# Side-chain swaps in a minibinder against an Actinomycetota transcriptional repressor

Target, a transcriptional repressor from Actinomycetota: MVTRAYAVAVNLEVELRTHGYRVTTARRVVWNILSATGEHLTAPTITSRVHAVDPSINSASVYRALTLFAELGLVRESRYDDASTWEPFHDDAAIHLVCSECGQVMHHDTELVPRLRRAIQVTTDFAPDEIDVRVSGRCDHCPAESST

Starting design, an 87-residue minibinder: GKMTAKEFDKILQRKKKRYGKSDEFYLKAFQLFVYYYQLQNGGKIPDPDDPKDMKKMKKEFKKLKKEAVKQGADEKLYDYLYKKGFN

The site is largely helical. The binder's second helix lies across target Tyr63, Thr67, Glu71 and Val122, its first helix reaches target Thr123 and Asp125, and its loop around residues 45 to 49 meets target Tyr21, Arg27 and Arg64. All structures and binding effects here are model predictions, not experimental findings. Each round alters the template, meaning the best design so far.

## Isoleucine 45 to leucine

Versus the template, isoleucine 45 to leucine is predicted to bind worse. In the binder's loop, Ile45 rests against target Tyr21 and Glu71, and its backbone hydrogen-bonds to Tyr21. The variant cannot be placed reliably. Since the side chains are isomers, shape probably matters here. Isoleucine stays.

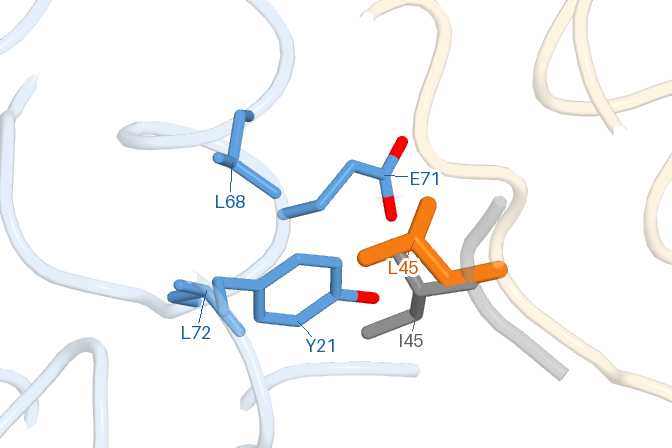
Isoleucine 45 to leucine near target Tyr21 and Glu71, with the old side chain gray, the new one orange and target residues blue. Throughout, dashed lines are the polar contacts of just the one model drawn; a bond that most other predictions lack is treated as absent in the text.

## Glutamine 38 to lysine and glycine 85 to leucine

The modeled complex suggests that glutamine 38 to lysine with glycine 85 to leucine tightens binding. On the second helix, Lys38 turns a hydrogen bond with target Glu71 into a salt bridge. On the fourth, Gly85 only grazes target Arg64, whereas Leu85 hydrogen-bonds to it through the backbone. Either swap could be responsible, and both enter the template.

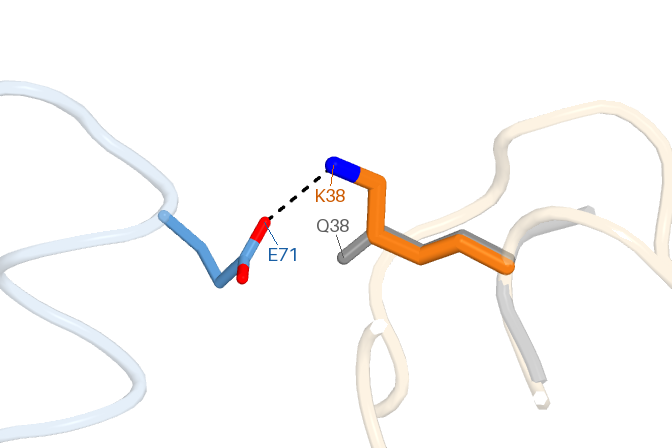
Glutamine 38 to lysine beside target Glu71.

## Isoleucine 45 to arginine

With isoleucine 45 to arginine, predicted binding deteriorates. Arg45 packs against target Tyr21 and gains a salt bridge to target Glu71, but the backbone hydrogen bond to Tyr21 disappears. Together with the leucine result, this suggests that isoleucine's branching near the backbone helps position the loop. The template is unchanged.

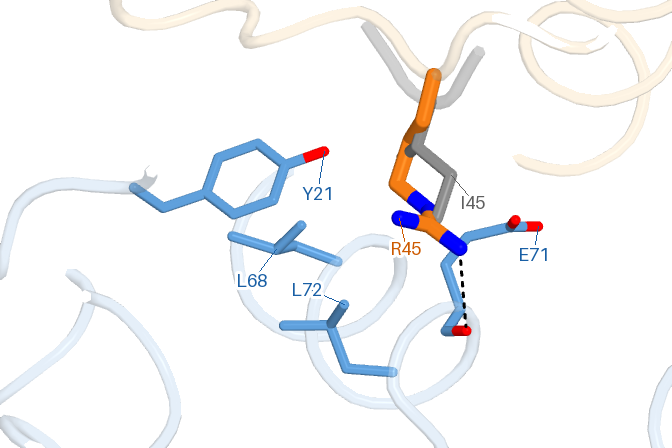
Isoleucine 45 to arginine near target Tyr21 and Glu71.

## Lysine 15 to arginine and lysine 38 to glutamate

The expected effect on affinity of lysine 15 to arginine with lysine 38 to glutamate is detrimental. Lys15, on the first helix, pairs with target Asp125, and Lys38 with target Glu71. The variant has no dependable placement and is dropped. Repulsion between Glu38 and Glu71 is plausible, though neither swap is tested alone.

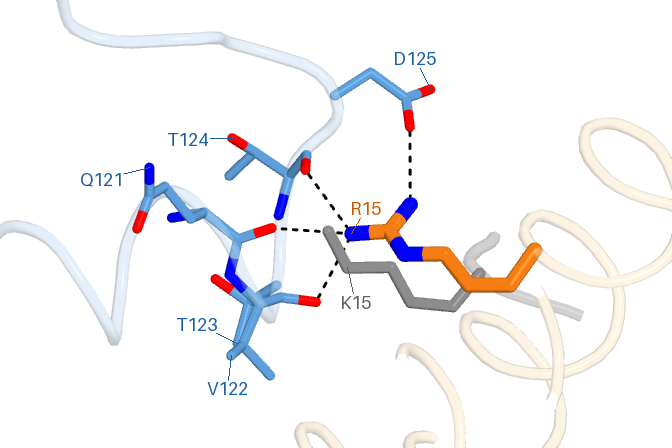
Lysine 15 to arginine beside target residues Gln121 to Asp125.

## Lysine 15 to leucine and valine 34 to leucine

Changing both lysine 15 and valine 34 to leucine is predicted to be about neutral. Leu15 gives up the bonds to target Thr124 and Asp125, while Leu34, on the second helix, keeps contact with target Glu71 but leaves Thr67. New loop contacts with target Arg22 and Arg64 may compensate. Neither swap is retained.

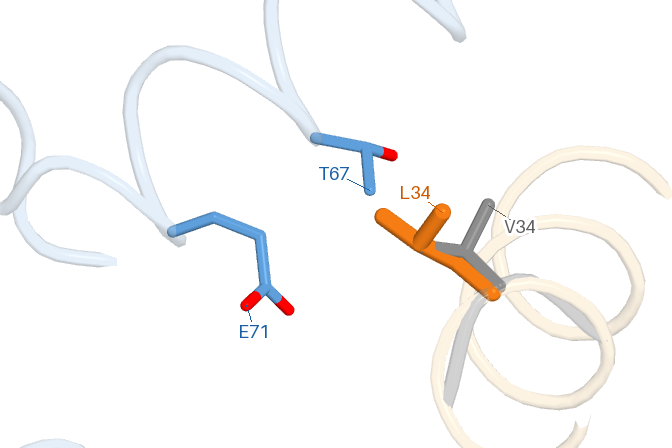
Valine 34 to leucine near target Thr67 and Glu71.

## Lysine 21 to aspartate

Lysine 21 to aspartate is predicted to bind about as well as the template. Neither side chain at this loop position has lasting contact with the target, which probably explains why reversing the charge matters little. Lysine remains.

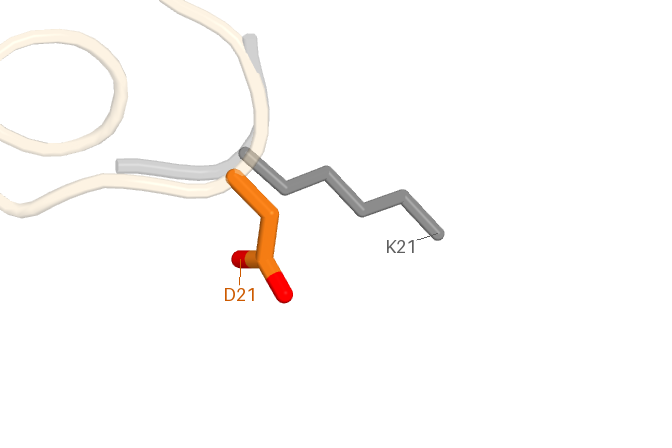
Lysine 21 to aspartate, with no target residue near enough to draw.

## Tyrosine 35 to alanine

The model suggests that tyrosine 35 to alanine leaves binding essentially unchanged. From the second helix, Tyr35 covers target Ala119, Val122 and Thr123, whereas alanine merely brushes Val122. That packing apparently adds little, although the template keeps its tyrosine.

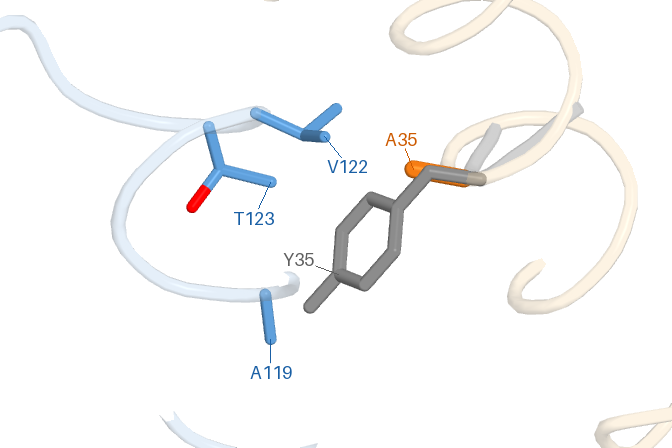
Tyrosine 35 to alanine facing target Ala119, Val122 and Thr123.

## Glutamate 24 to valine and aspartate 47 to proline

With glutamate 24 to valine and aspartate 47 to proline, predicted binding deteriorates sharply. Glu24, early in the second helix, hydrogen-bonds to target Ser84, and Asp47 in the loop forms a salt bridge with target Arg27. Neither replacement side chain can make those bonds, and no reliable complex emerges. The pair is discarded without revealing each swap's share.

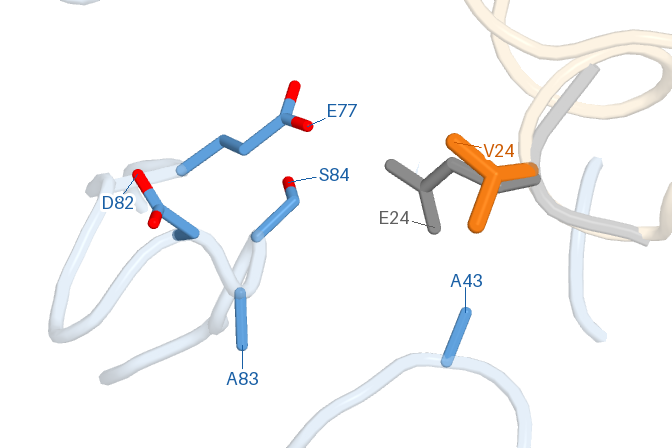
Glutamate 24 to valine near target Glu77, Ala83 and Ser84.

## Aspartate 49 to tryptophan

The expected effect of aspartate 49 to tryptophan on affinity is unfavorable. Asp49 in the loop lies against target Thr24 and pairs with target Arg27. The variant's position is uncertain, but a bulky, uncharged ring seems a poor partner for this basic patch. Aspartate stays.

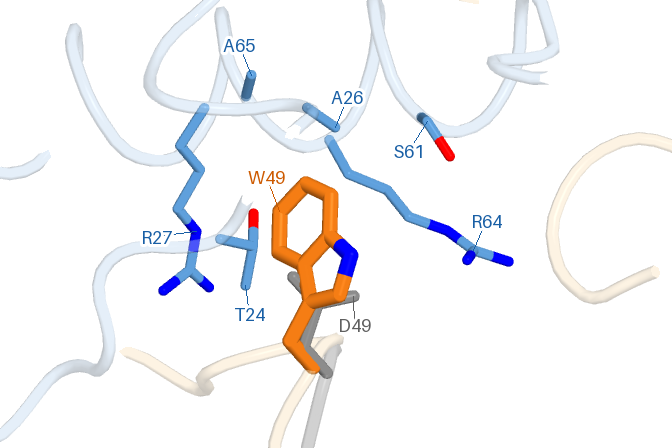
Aspartate 49 to tryptophan near target Thr24, Arg27 and Arg64.

## Proline 48 to alanine

The proline 48 to alanine swap is predicted to help binding. Both residues touch target Arg64, and neighboring binder Asp47 now also packs against target Arg22 and hydrogen-bonds to its backbone. Removing the proline ring may let the loop settle more comfortably. Ala48 joins the template.

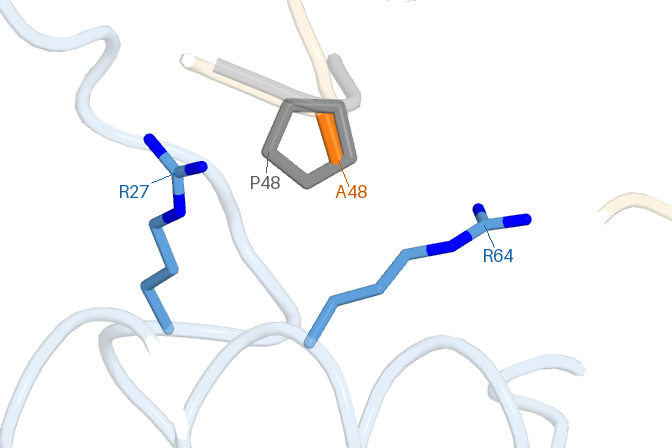
Proline 48 to alanine near target Arg27 and Arg64.

## Aspartate 47 to valine

Versus the template, aspartate 47 to valine is predicted to bind far worse. Asp47 contacts target Tyr21 and Arg22 and bridges to Arg27. With valine, the model finds no convincing arrangement, plausibly because that charge pairing is gone. The swap is rejected.

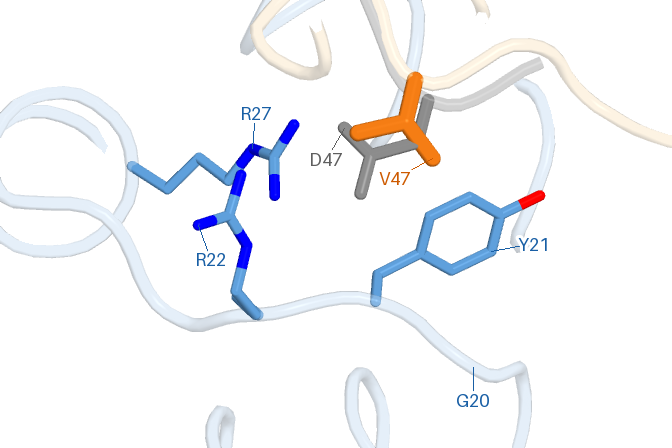
Aspartate 47 to valine near target Tyr21, Arg22 and Arg27.

## Leucine 32 to lysine and alanine 48 to tyrosine

The modeled complex suggests that leucine 32 to lysine with alanine 48 to tyrosine loosens binding. Tyr48 still meets target Arg64, but Lys32, on the second helix, loses leucine's hydrophobic contact with target Val122. The first helix also sheds contacts, while binder Asp23 gains packing around target Pro44. The cause cannot be assigned to either swap, and neither is kept.

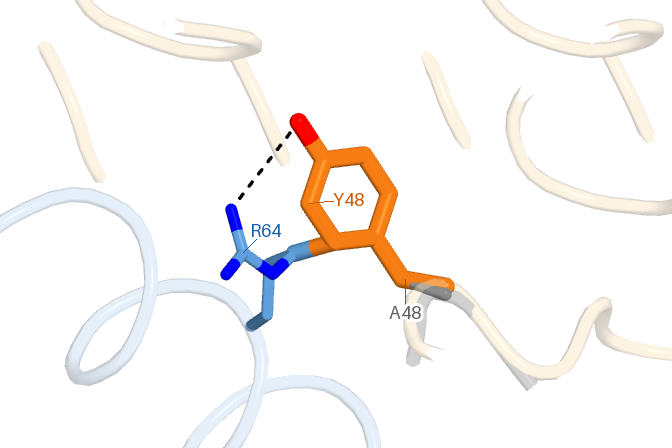
Alanine 48 to tyrosine beside target Arg64.

## Arginine 18 to tyrosine and aspartate 23 to methionine

With arginine 18 to tyrosine and aspartate 23 to methionine, predicted binding holds roughly steady. On the first helix, Tyr18 replaces a like-charge encounter with target Arg79 by packing and a hydrogen bond. On the second, Met23 trades a hydrogen bond to target Tyr63 for added packing on Pro44 and Thr47. Gains and losses may cancel, and the template stands.

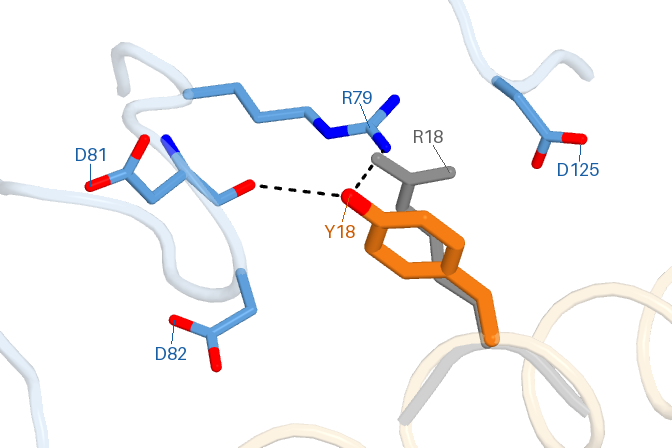
Arginine 18 to tyrosine near target Arg79 and Asp125.

## Lysine 15 to glutamine

No appreciable effect on affinity is expected from lysine 15 to glutamine. Glutamine loses the salt bridge to target Asp125 and the hydrogen bonds to the nearby target backbone. Binder Arg18 takes over the pairing with Asp125, which may explain the tolerance. Lys15 is retained.

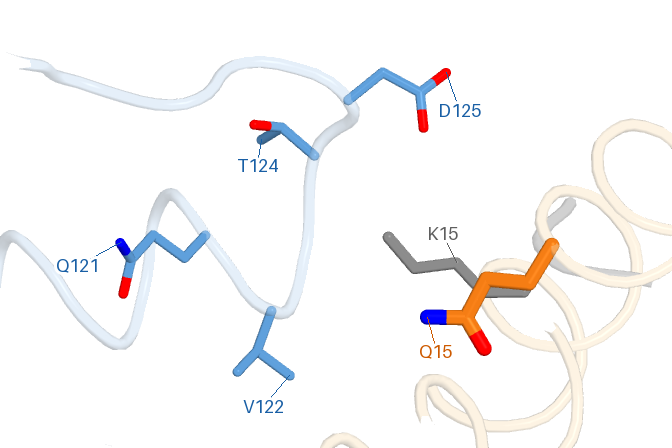
Lysine 15 to glutamine near target Val122, Thr124 and Asp125.

## Aspartate 49 to leucine

The aspartate 49 to leucine swap is predicted to hurt binding severely. Asp49 bridges to target Arg27, and its backbone hydrogen-bonds to target Arg22. Like tryptophan, the smaller leucine yields no trustworthy placement, pointing to lost charge more than excess bulk. It is not adopted.

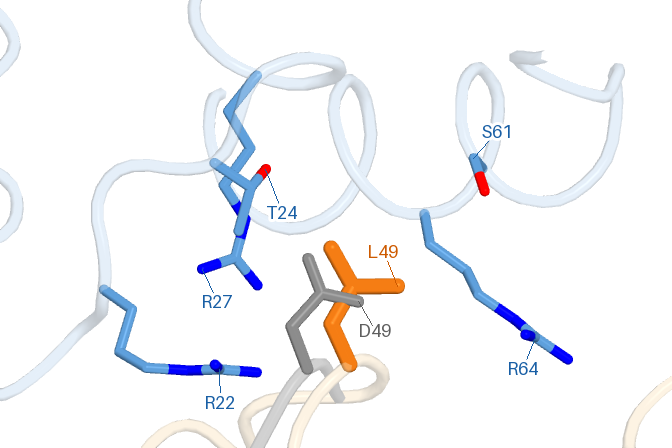
Aspartate 49 to leucine near target Arg22, Thr24 and Arg27.

## Glutamate 24 to aspartate

Glutamate 24 to aspartate is predicted to bind far better than the template. The shorter side chain gives up its hydrogen bonds to target Ser84, leaves the like-charged target Glu77, and settles against target Pro44. Binder Asp23 gains packing on target Ala43, Pro44 and Thr47. Relieved repulsion and a better-seated helix start may outweigh the lost bonds. Asp24 is carried forward.

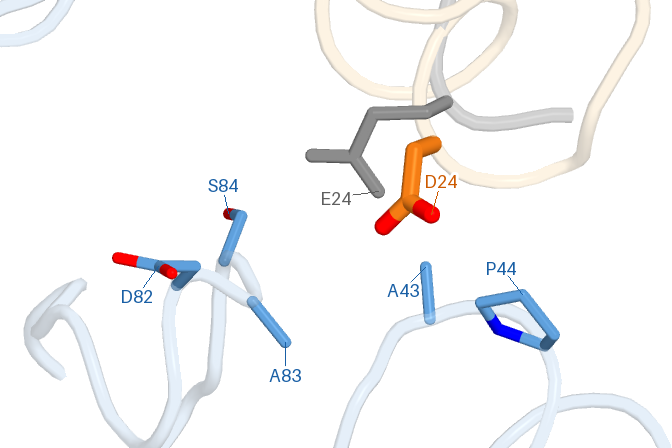
Glutamate 24 to aspartate near target Ala43, Pro44 and Ser84.

## Valine 34 to glycine

The model suggests that valine 34 to glycine greatly loosens binding. Valine's packing against target Thr67 and Glu71 vanishes, as does binder Gln31's hydrogen bond to target Gln121. Glycine probably leaves a gap and may destabilize the helix, whereas leucine, tolerated in an earlier paired swap, kept some contact. Valine stays.

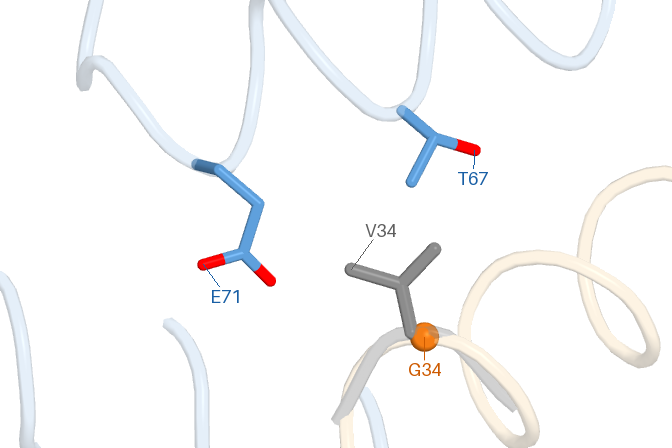
Valine 34 to glycine near target Thr67 and Glu71.

## Aspartate 47 to proline

With aspartate 47 to proline, predicted binding deteriorates greatly. Proline loses both the packing on target Tyr21 and the salt bridge to target Arg27, and binder Asp49 loses its backbone bond to target Arg22. As with valine, the missing carboxylate is a likely cause, and this swap might alone account for the earlier result with Val24. The template keeps Asp47.

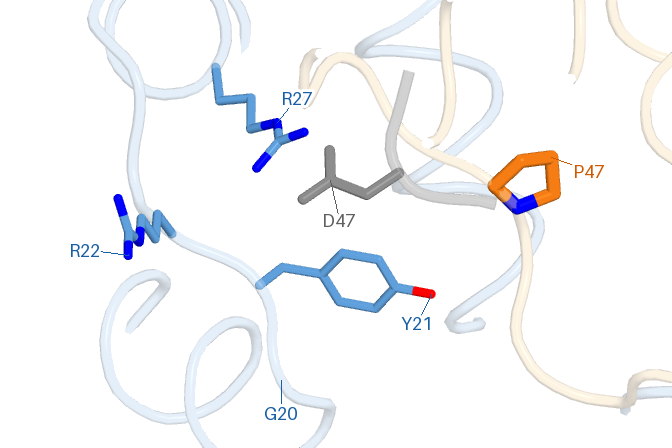
Aspartate 47 to proline near target Tyr21, Arg22 and Arg27.

## The resulting design

The best design carries glutamate 24 to aspartate, glutamine 38 to lysine, proline 48 to alanine and glycine 85 to leucine. It is predicted to bind far better than the starting design, with a confidently modeled interface.

Final sequence: GKMTAKEFDKILQRKKKRYGKSDDFYLKAFQLFVYYYKLQNGGKIPDADDPKDMKKMKKEFKKLKKEAVKQGADEKLYDYLYKKLFN

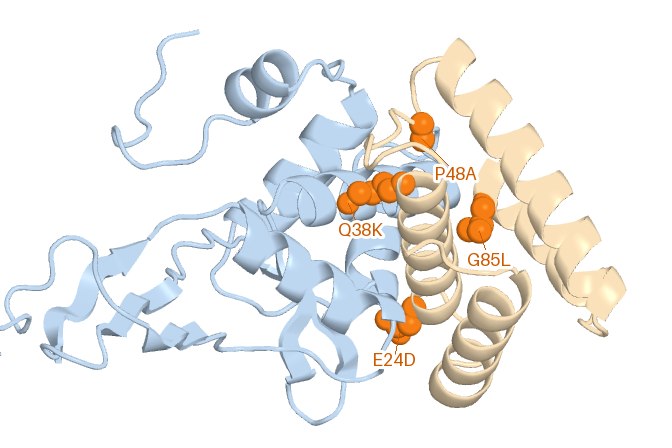
The whole final complex, with the target pale blue, the binder pale orange and the side chains that differ from the start as orange spheres.

## What this target wants from a binder

The predictions favor a loop with aspartates at binder positions 47 and 49 facing target Arg27, isoleucine at 45 against target Tyr21, and alanine over proline at 48. On the second helix, they favor the short aspartate at 24 beside target Pro44 and a nonpolar side chain at 34 against target Thr67 and Glu71. Lys38, opposite target Glu71, and Leu85, near target Tyr63 and Arg64, are supported only as a pair. Binder Leu27 and Phe30 supply hydrophobic packing around target Tyr63, though neither is varied. Binder positions 15, 21 and 35 appear more forgiving.

The predictions weigh most heavily against nonpolar replacements for either loop aspartate and against glycine at 34. They also disfavor leucine or arginine at 45 and, less certainly because each comes from a paired swap, glutamate at 38, lysine at 32 and tyrosine at 48.